The target was an HdeA/HdeB family protein from Rivihabitans pingtungensis.

Target sequence: MNVRLCAPLLAALSLSPLALADTPAQRCQDLLESGMRMAGWEQHCQFNAGVAPALRAAYMQAGCPGIIKDDTVDRTVRQLDAELNGQIQRAGSEAAFCTAVRPAYEDIVGAMPRGR

Starting minibinder: DEKAREMIAFLRRAHALMERLSAALEASGGRDLDLDELRRQYNEVRGYFAHRIGFFGDGVEDAELKAAIRRDSRELRTALARARDLLERYRRQ

Folding the sequences together gives this model.
Amino acid sequence: MNVRLCAPLLAALSLSPLALADTPAQRCQDLLESGMRMAGWEQHCQFNAGVAPALRAAYMQAGCPGIIKDDTVDRTVRQLDAELNGQIQRAGSEAAFCTAVRPAYEDIVGAMPRGR
Amino acid sequence: DEKAREMIAFLRRAHALMERLSAALEASGGRDLDLDELRRQYNEVRGYFAHRIGFFGDGVEDAELKAAIRRDSRELRTALARARDLLERYRRQ
């Protein structure tokens, strides 16, 4: 998806990244990217509102394992690894990164459907 | 289940790598080491652990494999935290 190179972080923070998907493959890629990003934030920052598990459930329910190939998953991991490393370096430490992204995480949690 | 076993294999290899990285830093006091390369290795393990394992690990249905992933993840998280602290200690010296 070359069209997203200019603002990938803003798309990841959007309340409706899934509204931008035009195809099942685009929807599944958006779920994968958003889910992995939240897994990274939740794991490193001890955020525990369950955003990543909810996105994984949506990824599975949309049939995405049958649509997204393993090679694409690996590329997505590498993209998000580079994104996280850059965010931590710009923040100066992992602790500073977590402080910086907490408000955005809380906004995402507030936008999630209620009910567990 | 083959993907769950791949995750376990990664977690164990990564744990061993982070322990060797930390031991090297402690033994040398940060001298005679390529700290940029060690930080690259740390960042790579941290990223894969956070994104691939973090997103898919809880979705493993086999209870024994899921428990193994959870256990090995806790150990790797501890090893990553130690490696991070050592890399920061010697970068600032």

All structures and binding changes came from computational predictions of each variant's interface, not from measurements.

## Candidate 1

The binder received Y48S, H51M, D58Y and G59Y in helix 2. H51 had nestled among target M36, L80 and L84 and hydrogen-bonded to target D81; the others only grazed the surface. This binder was predicted to badly underperform the starting design, which remained the working design. No reliable pose emerged, perhaps partly because methionine could not reproduce histidine's hydrogen bond.

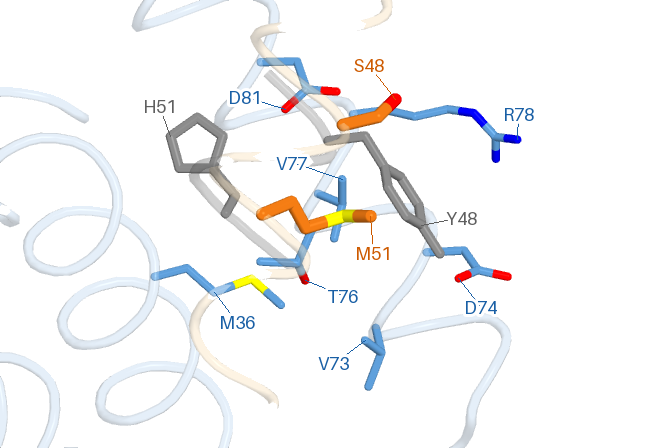
H51M and Y48S overlaid near target M36, V77 and D81, with old side chains gray, new ones orange and target residues blue. Here and below, any dashes link polar atoms that lie close in one sampled model; the discussion ignores those that don't recur across predictions.

## Candidate 2

Next came R46E, Y48H, F49Y and F56D. R46 had paired with target E94, Y48 had brushed target V77, F49 had met target Q43, and F56 had rested on target L32, M36 and Y59. The variant showed greatly reduced predicted binding and no dependable pose. Acids facing a glutamate and a hydrophobic patch were plausible causes.

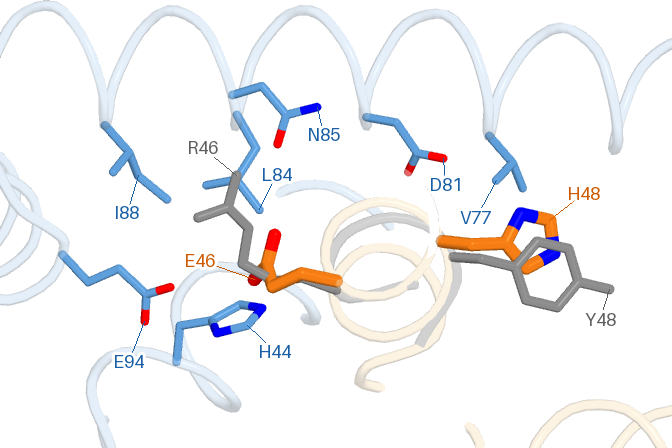
R46E and Y48H overlaid near target H44, D81 and E94.

## Candidate 3

N43K and F49D replaced residues lying against target N85 and Q43, respectively. Afterward, predicted affinity was roughly at parity with the working design, and neither was kept. Binder D49 and the A50 backbone hydrogen-bonded to target Q43, possibly offsetting losses such as binder R46's salt bridge.

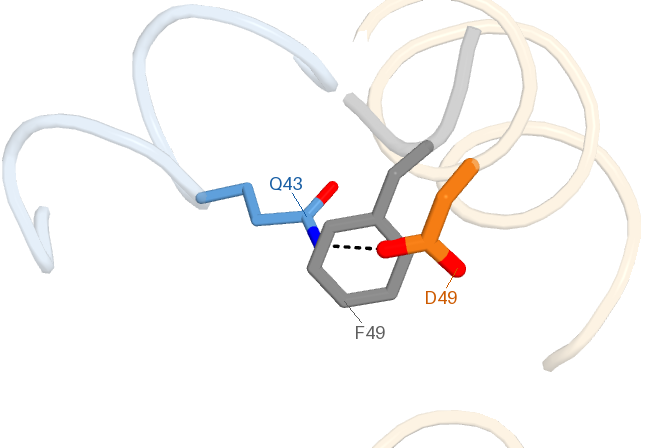
F49D beside target Q43.

## Candidate 4

This candidate combined Y48L, F55Y, D58E and R84A. F55 had sat among target L32, G35, M36, L55, R56 and Y59, and R84, in helix 3, had paired with target E94; the others were peripheral. Compared with the working design, the set produced far looser modelled binding, with no trustworthy pose. The largely hydrophobic pocket may have had no place for tyrosine's hydroxyl.

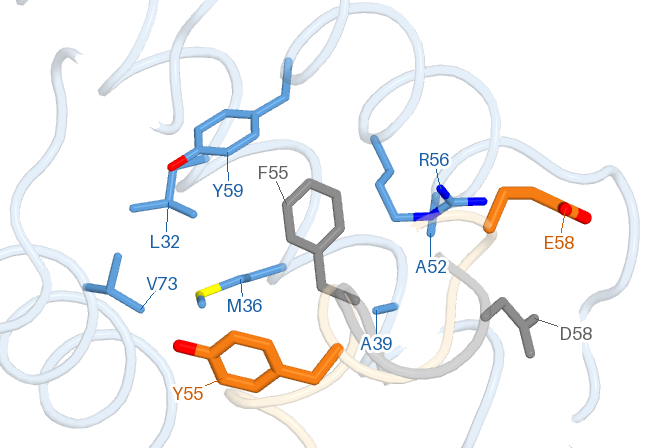
F55Y and D58E overlaid near target L32, M36 and R56.

## Candidate 5

The replacements were K3E, N43Q, D58P and E75R. K3, in helix 1, had formed a salt bridge with target D70, N43 had touched target N85, D58 had skimmed target R56, and E75 had no regular partner. This binder was predicted to outbind the working design and took its place. The contacts did not explain why, since the new residues touched lightly at most.

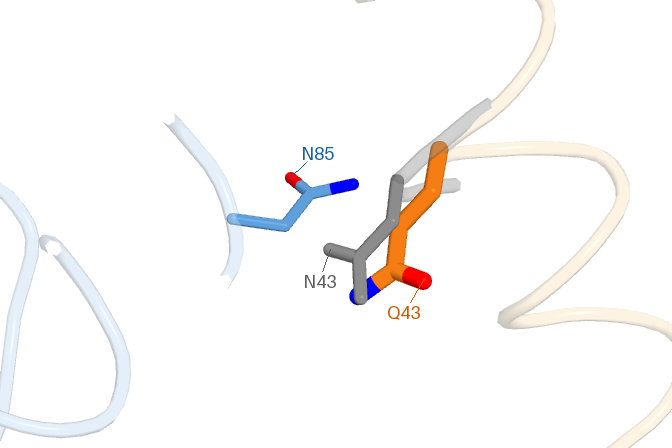
N43Q beside target N85.

## Candidate 6

Q43L, E44D, R46F and G47A altered one stretch of helix 2. R46 had contacted target H44 and N85, Q43 and G47 had grazed target D81, and E44 had lacked a partner. The variant showed improved predicted binding and became the working design.

Binder L43 lay against target I88, while its backbone and binder D44 hydrogen-bonded to target N85. F46 covered target Q43 and H44, and A47 met target D81. Added nonpolar packing alongside these hydrogen bonds probably helped, though no replacement could be credited alone.

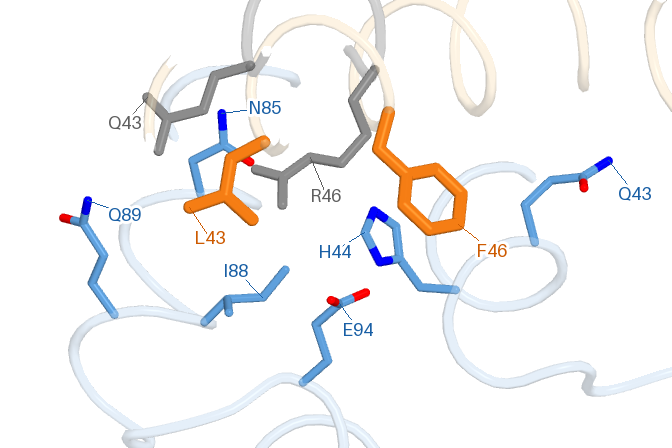
R46F and Q43L near target H44, N85 and I88.

## Candidate 7

A47E, G54S, R77K and R84A followed. A47 had touched target D81, R84 had leaned on target E94, and the other two had brushed target Q43. Afterward, the binder showed a large loss in predicted affinity. It shifted, pairing E47 with target R27, possibly because a longer, acidic side chain fitted poorly beside target D81.

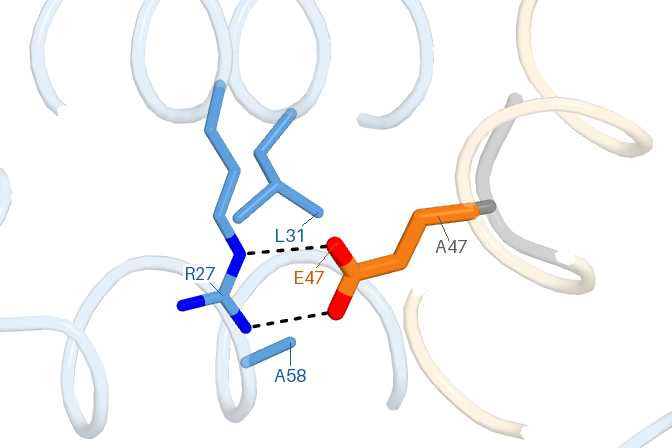
A47E overlaid near target R27 and L31.

## Candidate 8

E2R changed a residue with no lasting contact, and Y48K removed a ring from target V77. Against the working design, the pair produced looser modelled binding. The binder docked differently, with K48 forming a salt bridge to target D30. Losing the ring's packing seemed the likelier cause.

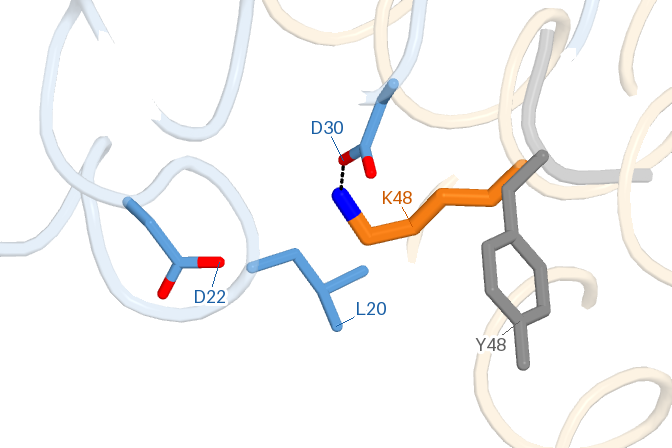
Y48K overlaid near target L20, D22 and D30.

## Candidate 9

The binder received Y42L, A47Q, F56M and R91K. Y42 had hydrogen-bonded to target E94, A47 had abutted target D81, F56 had covered target L32, M36, Y59 and V73, and R91 had grazed target G92. It was predicted to fall far short of the working design and could not be placed reliably. Removing two aromatic rings and enlarging alanine may have spoiled the fit.

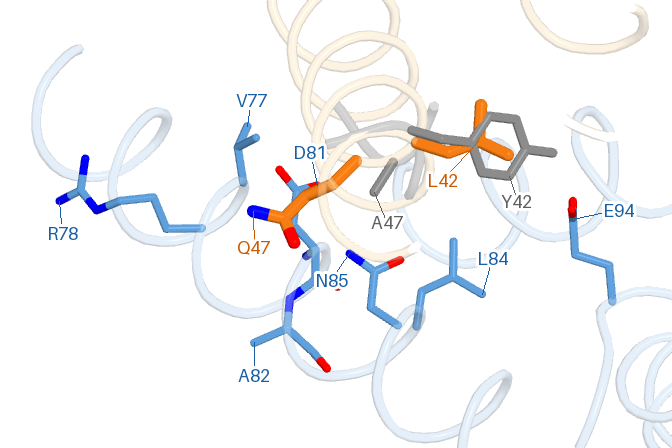
A47Q and Y42L overlaid near target D81 and E94.

## Candidate 10

Y42L returned with F46Q, H51Y and R91L. Y42 had engaged target E94, F46 target Q43 and H44, and H51 target D81, while R91 was marginal. The variant showed sharply reduced predicted binding. Y51 still packed extensively, but hydrogen-bonded to the backbone of target L80 instead. Binder L42 and Q46 held no steady contacts, suggesting that their end of the interface had loosened.

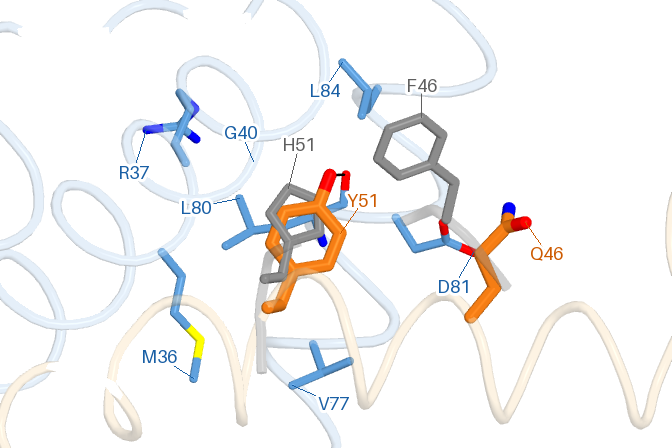
H51Y and F46Q with target M36, L80 and D81.

## Candidate 11

This candidate carried D44K, A50M, F55A and R77W. D44 had bonded to target N85, A50 and R77 had bordered target Q43, and F55 had filled its pocket. After these replacements, predicted affinity fell steeply and no credible pose remained. Alanine probably left the pocket underfilled, although the other changes could have contributed.

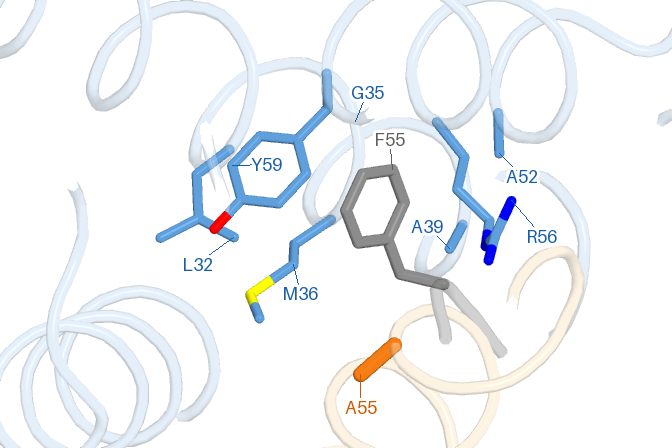
F55A overlaid near target L32, M36 and Y59.

## Candidate 12

E2R reappeared with G59M. E2 had no stable partner, and G59 had only skimmed target R56. Compared with the working design, the pair produced tighter modelled binding, and both were carried forward.

Binder M59 reached across target R56, Y59 and M60, and the binder's G54 backbone hydrogen-bonded to target R56, although R52 lost its salt bridge to target D74. Since R2 stayed unengaged, the likelier source of the gain was methionine's flexible, nonpolar chain covering surface that glycine could not reach.

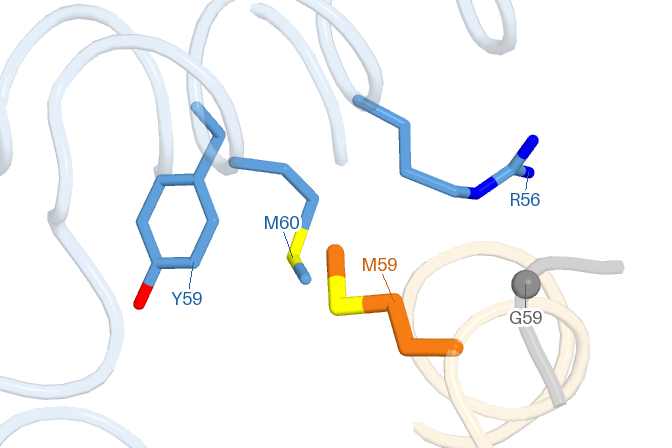
G59M beside target R56, Y59 and M60.

## Candidate 13

A47N, A50D, H51Y and R77H came together. A47 and H51 had contacted target D81, while A50 had touched target Q43 and R77 had hydrogen-bonded to it. This binder was predicted to underperform the working design by a wide margin. D50 bonded to target H44, but H77 disengaged, L43 left target I88, and Y51 again bonded to the target L80 backbone. The larger ring may have disturbed the helix's seating.

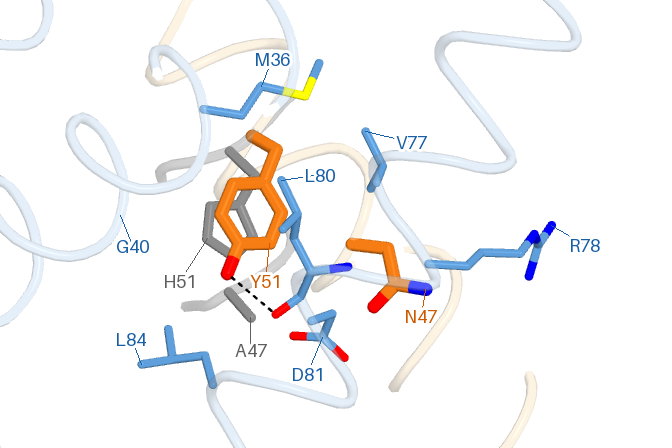
H51Y and A47N near target M36, L80 and D81.

## Candidate 14

The replacements were L43S, D44R, A50M and R52K. L43 had rested on target I88, D44 had bonded to target N85, A50 had met target Q43, and R52 had lain along target V73 and V77. The variant showed much weaker predicted binding and no reliable pose. Lost packing, charge reversal or crowding could each have been responsible.

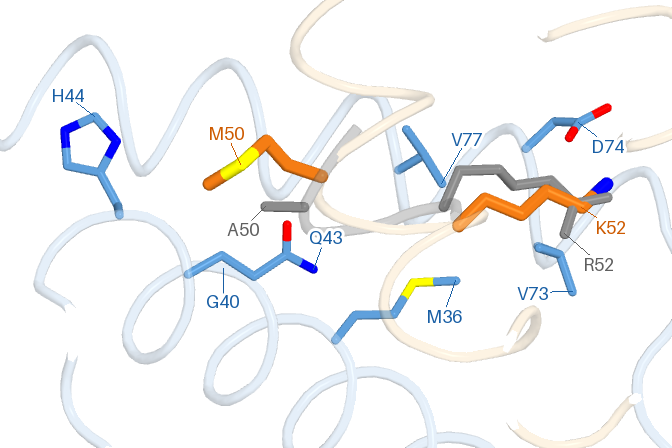
A50M and R52K overlaid near target Q43, V73 and V77.

## Candidate 15

H51Q replaced the ring bonded to target D81, and M59L the chain spanning target R56, Y59 and M60. Afterward, the binder showed a large drop in computed affinity. It adopted another pose, with Q51 bonded to target E33 and L59 grazing target R90. Retaining polarity or hydrophobicity was apparently insufficient without the original shape at one or both sites.

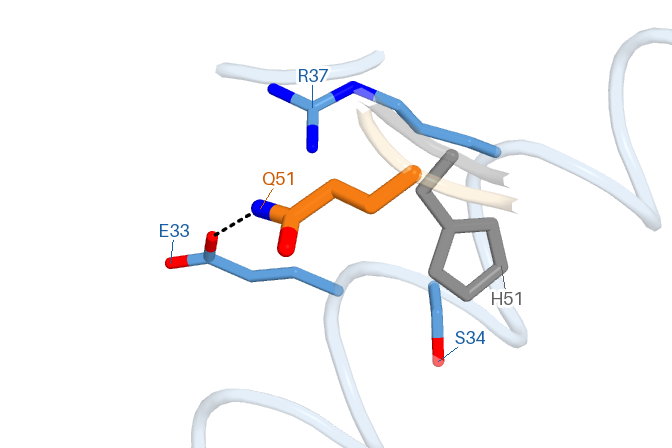
H51Q overlaid near target E33, S34 and R37.

## Candidate 16

F55Y was paired with R84E. F55 had occupied the pocket by target L32 and M36, and R84 had leaned on target E94. Relative to the working design, they produced far looser modelled binding. In a different pose, Y55 met target R37 and E83, and E84 paired with target R114. A buried hydroxyl, repulsion from target E94, or both may have disfavored the original site.

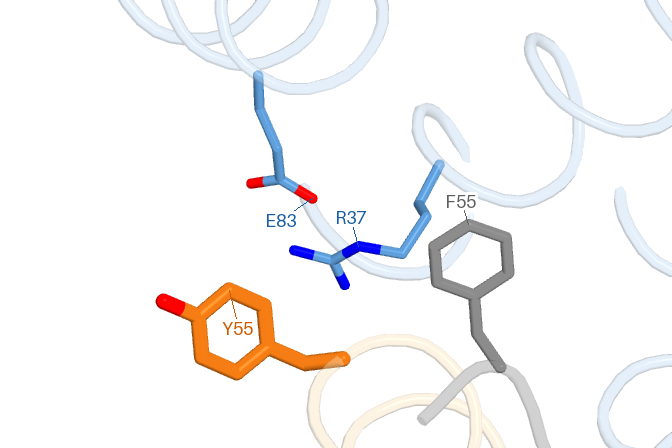
F55Y overlaid near target R37 and E83.

## Candidate 17

L43K and P58D replaced residues resting on target I88 and R56, respectively. This binder was predicted to trail far behind the working design. The pose shifted, neither new residue held a contact, and Y42 left target E94. Lysine at 43 had been tolerated in candidate 3, so the cost more likely came from surrendering leucine's packing, proline's, or both.

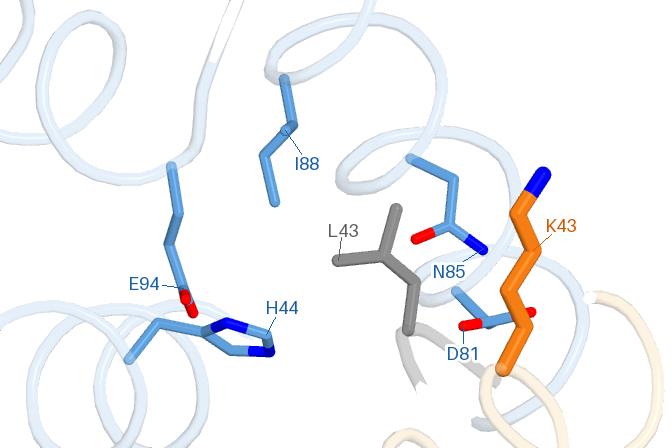
L43K with target N85, I88 and E94.

## What the target wanted

Candidate 12 was the best design, with a confidently modelled interface and far better predicted binding than the start. It carried E2R, K3E, N43L, E44D, R46F, G47A, D58P, G59M and E75R.

Final sequence: DREAREMIAFLRRAHALMERLSAALEASGGRDLDLDELRRQYLDVFAYFAHRIGFFGPMVEDAELKAAIRRDSRRLRTALARARDLLERYRRQ

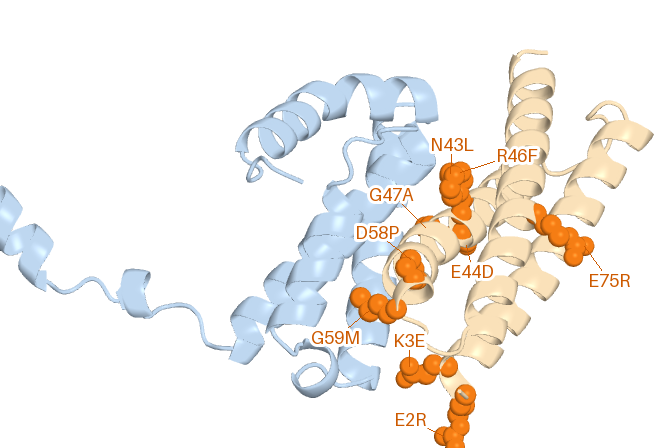
The final complex, with the target pale blue, the binder pale orange and side chains differing from the start as orange spheres.

The predictions favored an interface carried by binder helix 2. F55 and F56 occupied the hydrophobic region around target L32 and Y59, extended by P58 and M59. H51 combined packing with a hydrogen bond to target D81, while Y48 and R52 covered target V77. Further along, the favored arrangement put leucine at 43 against target I88, aspartate at 44 by target N85, aromatic rings at 42 and 46, and small alanines at 47 and 50. Helix 3 added R77 and R84 against target Q43 and E94.

The predictions disfavored candidates that replaced binder H51, F55 or F56, enlarged A47 or A50, or put an acid beside target E94. Because every candidate carried several replacements, these preferences remained inferences, best supported at positions 51 and 55.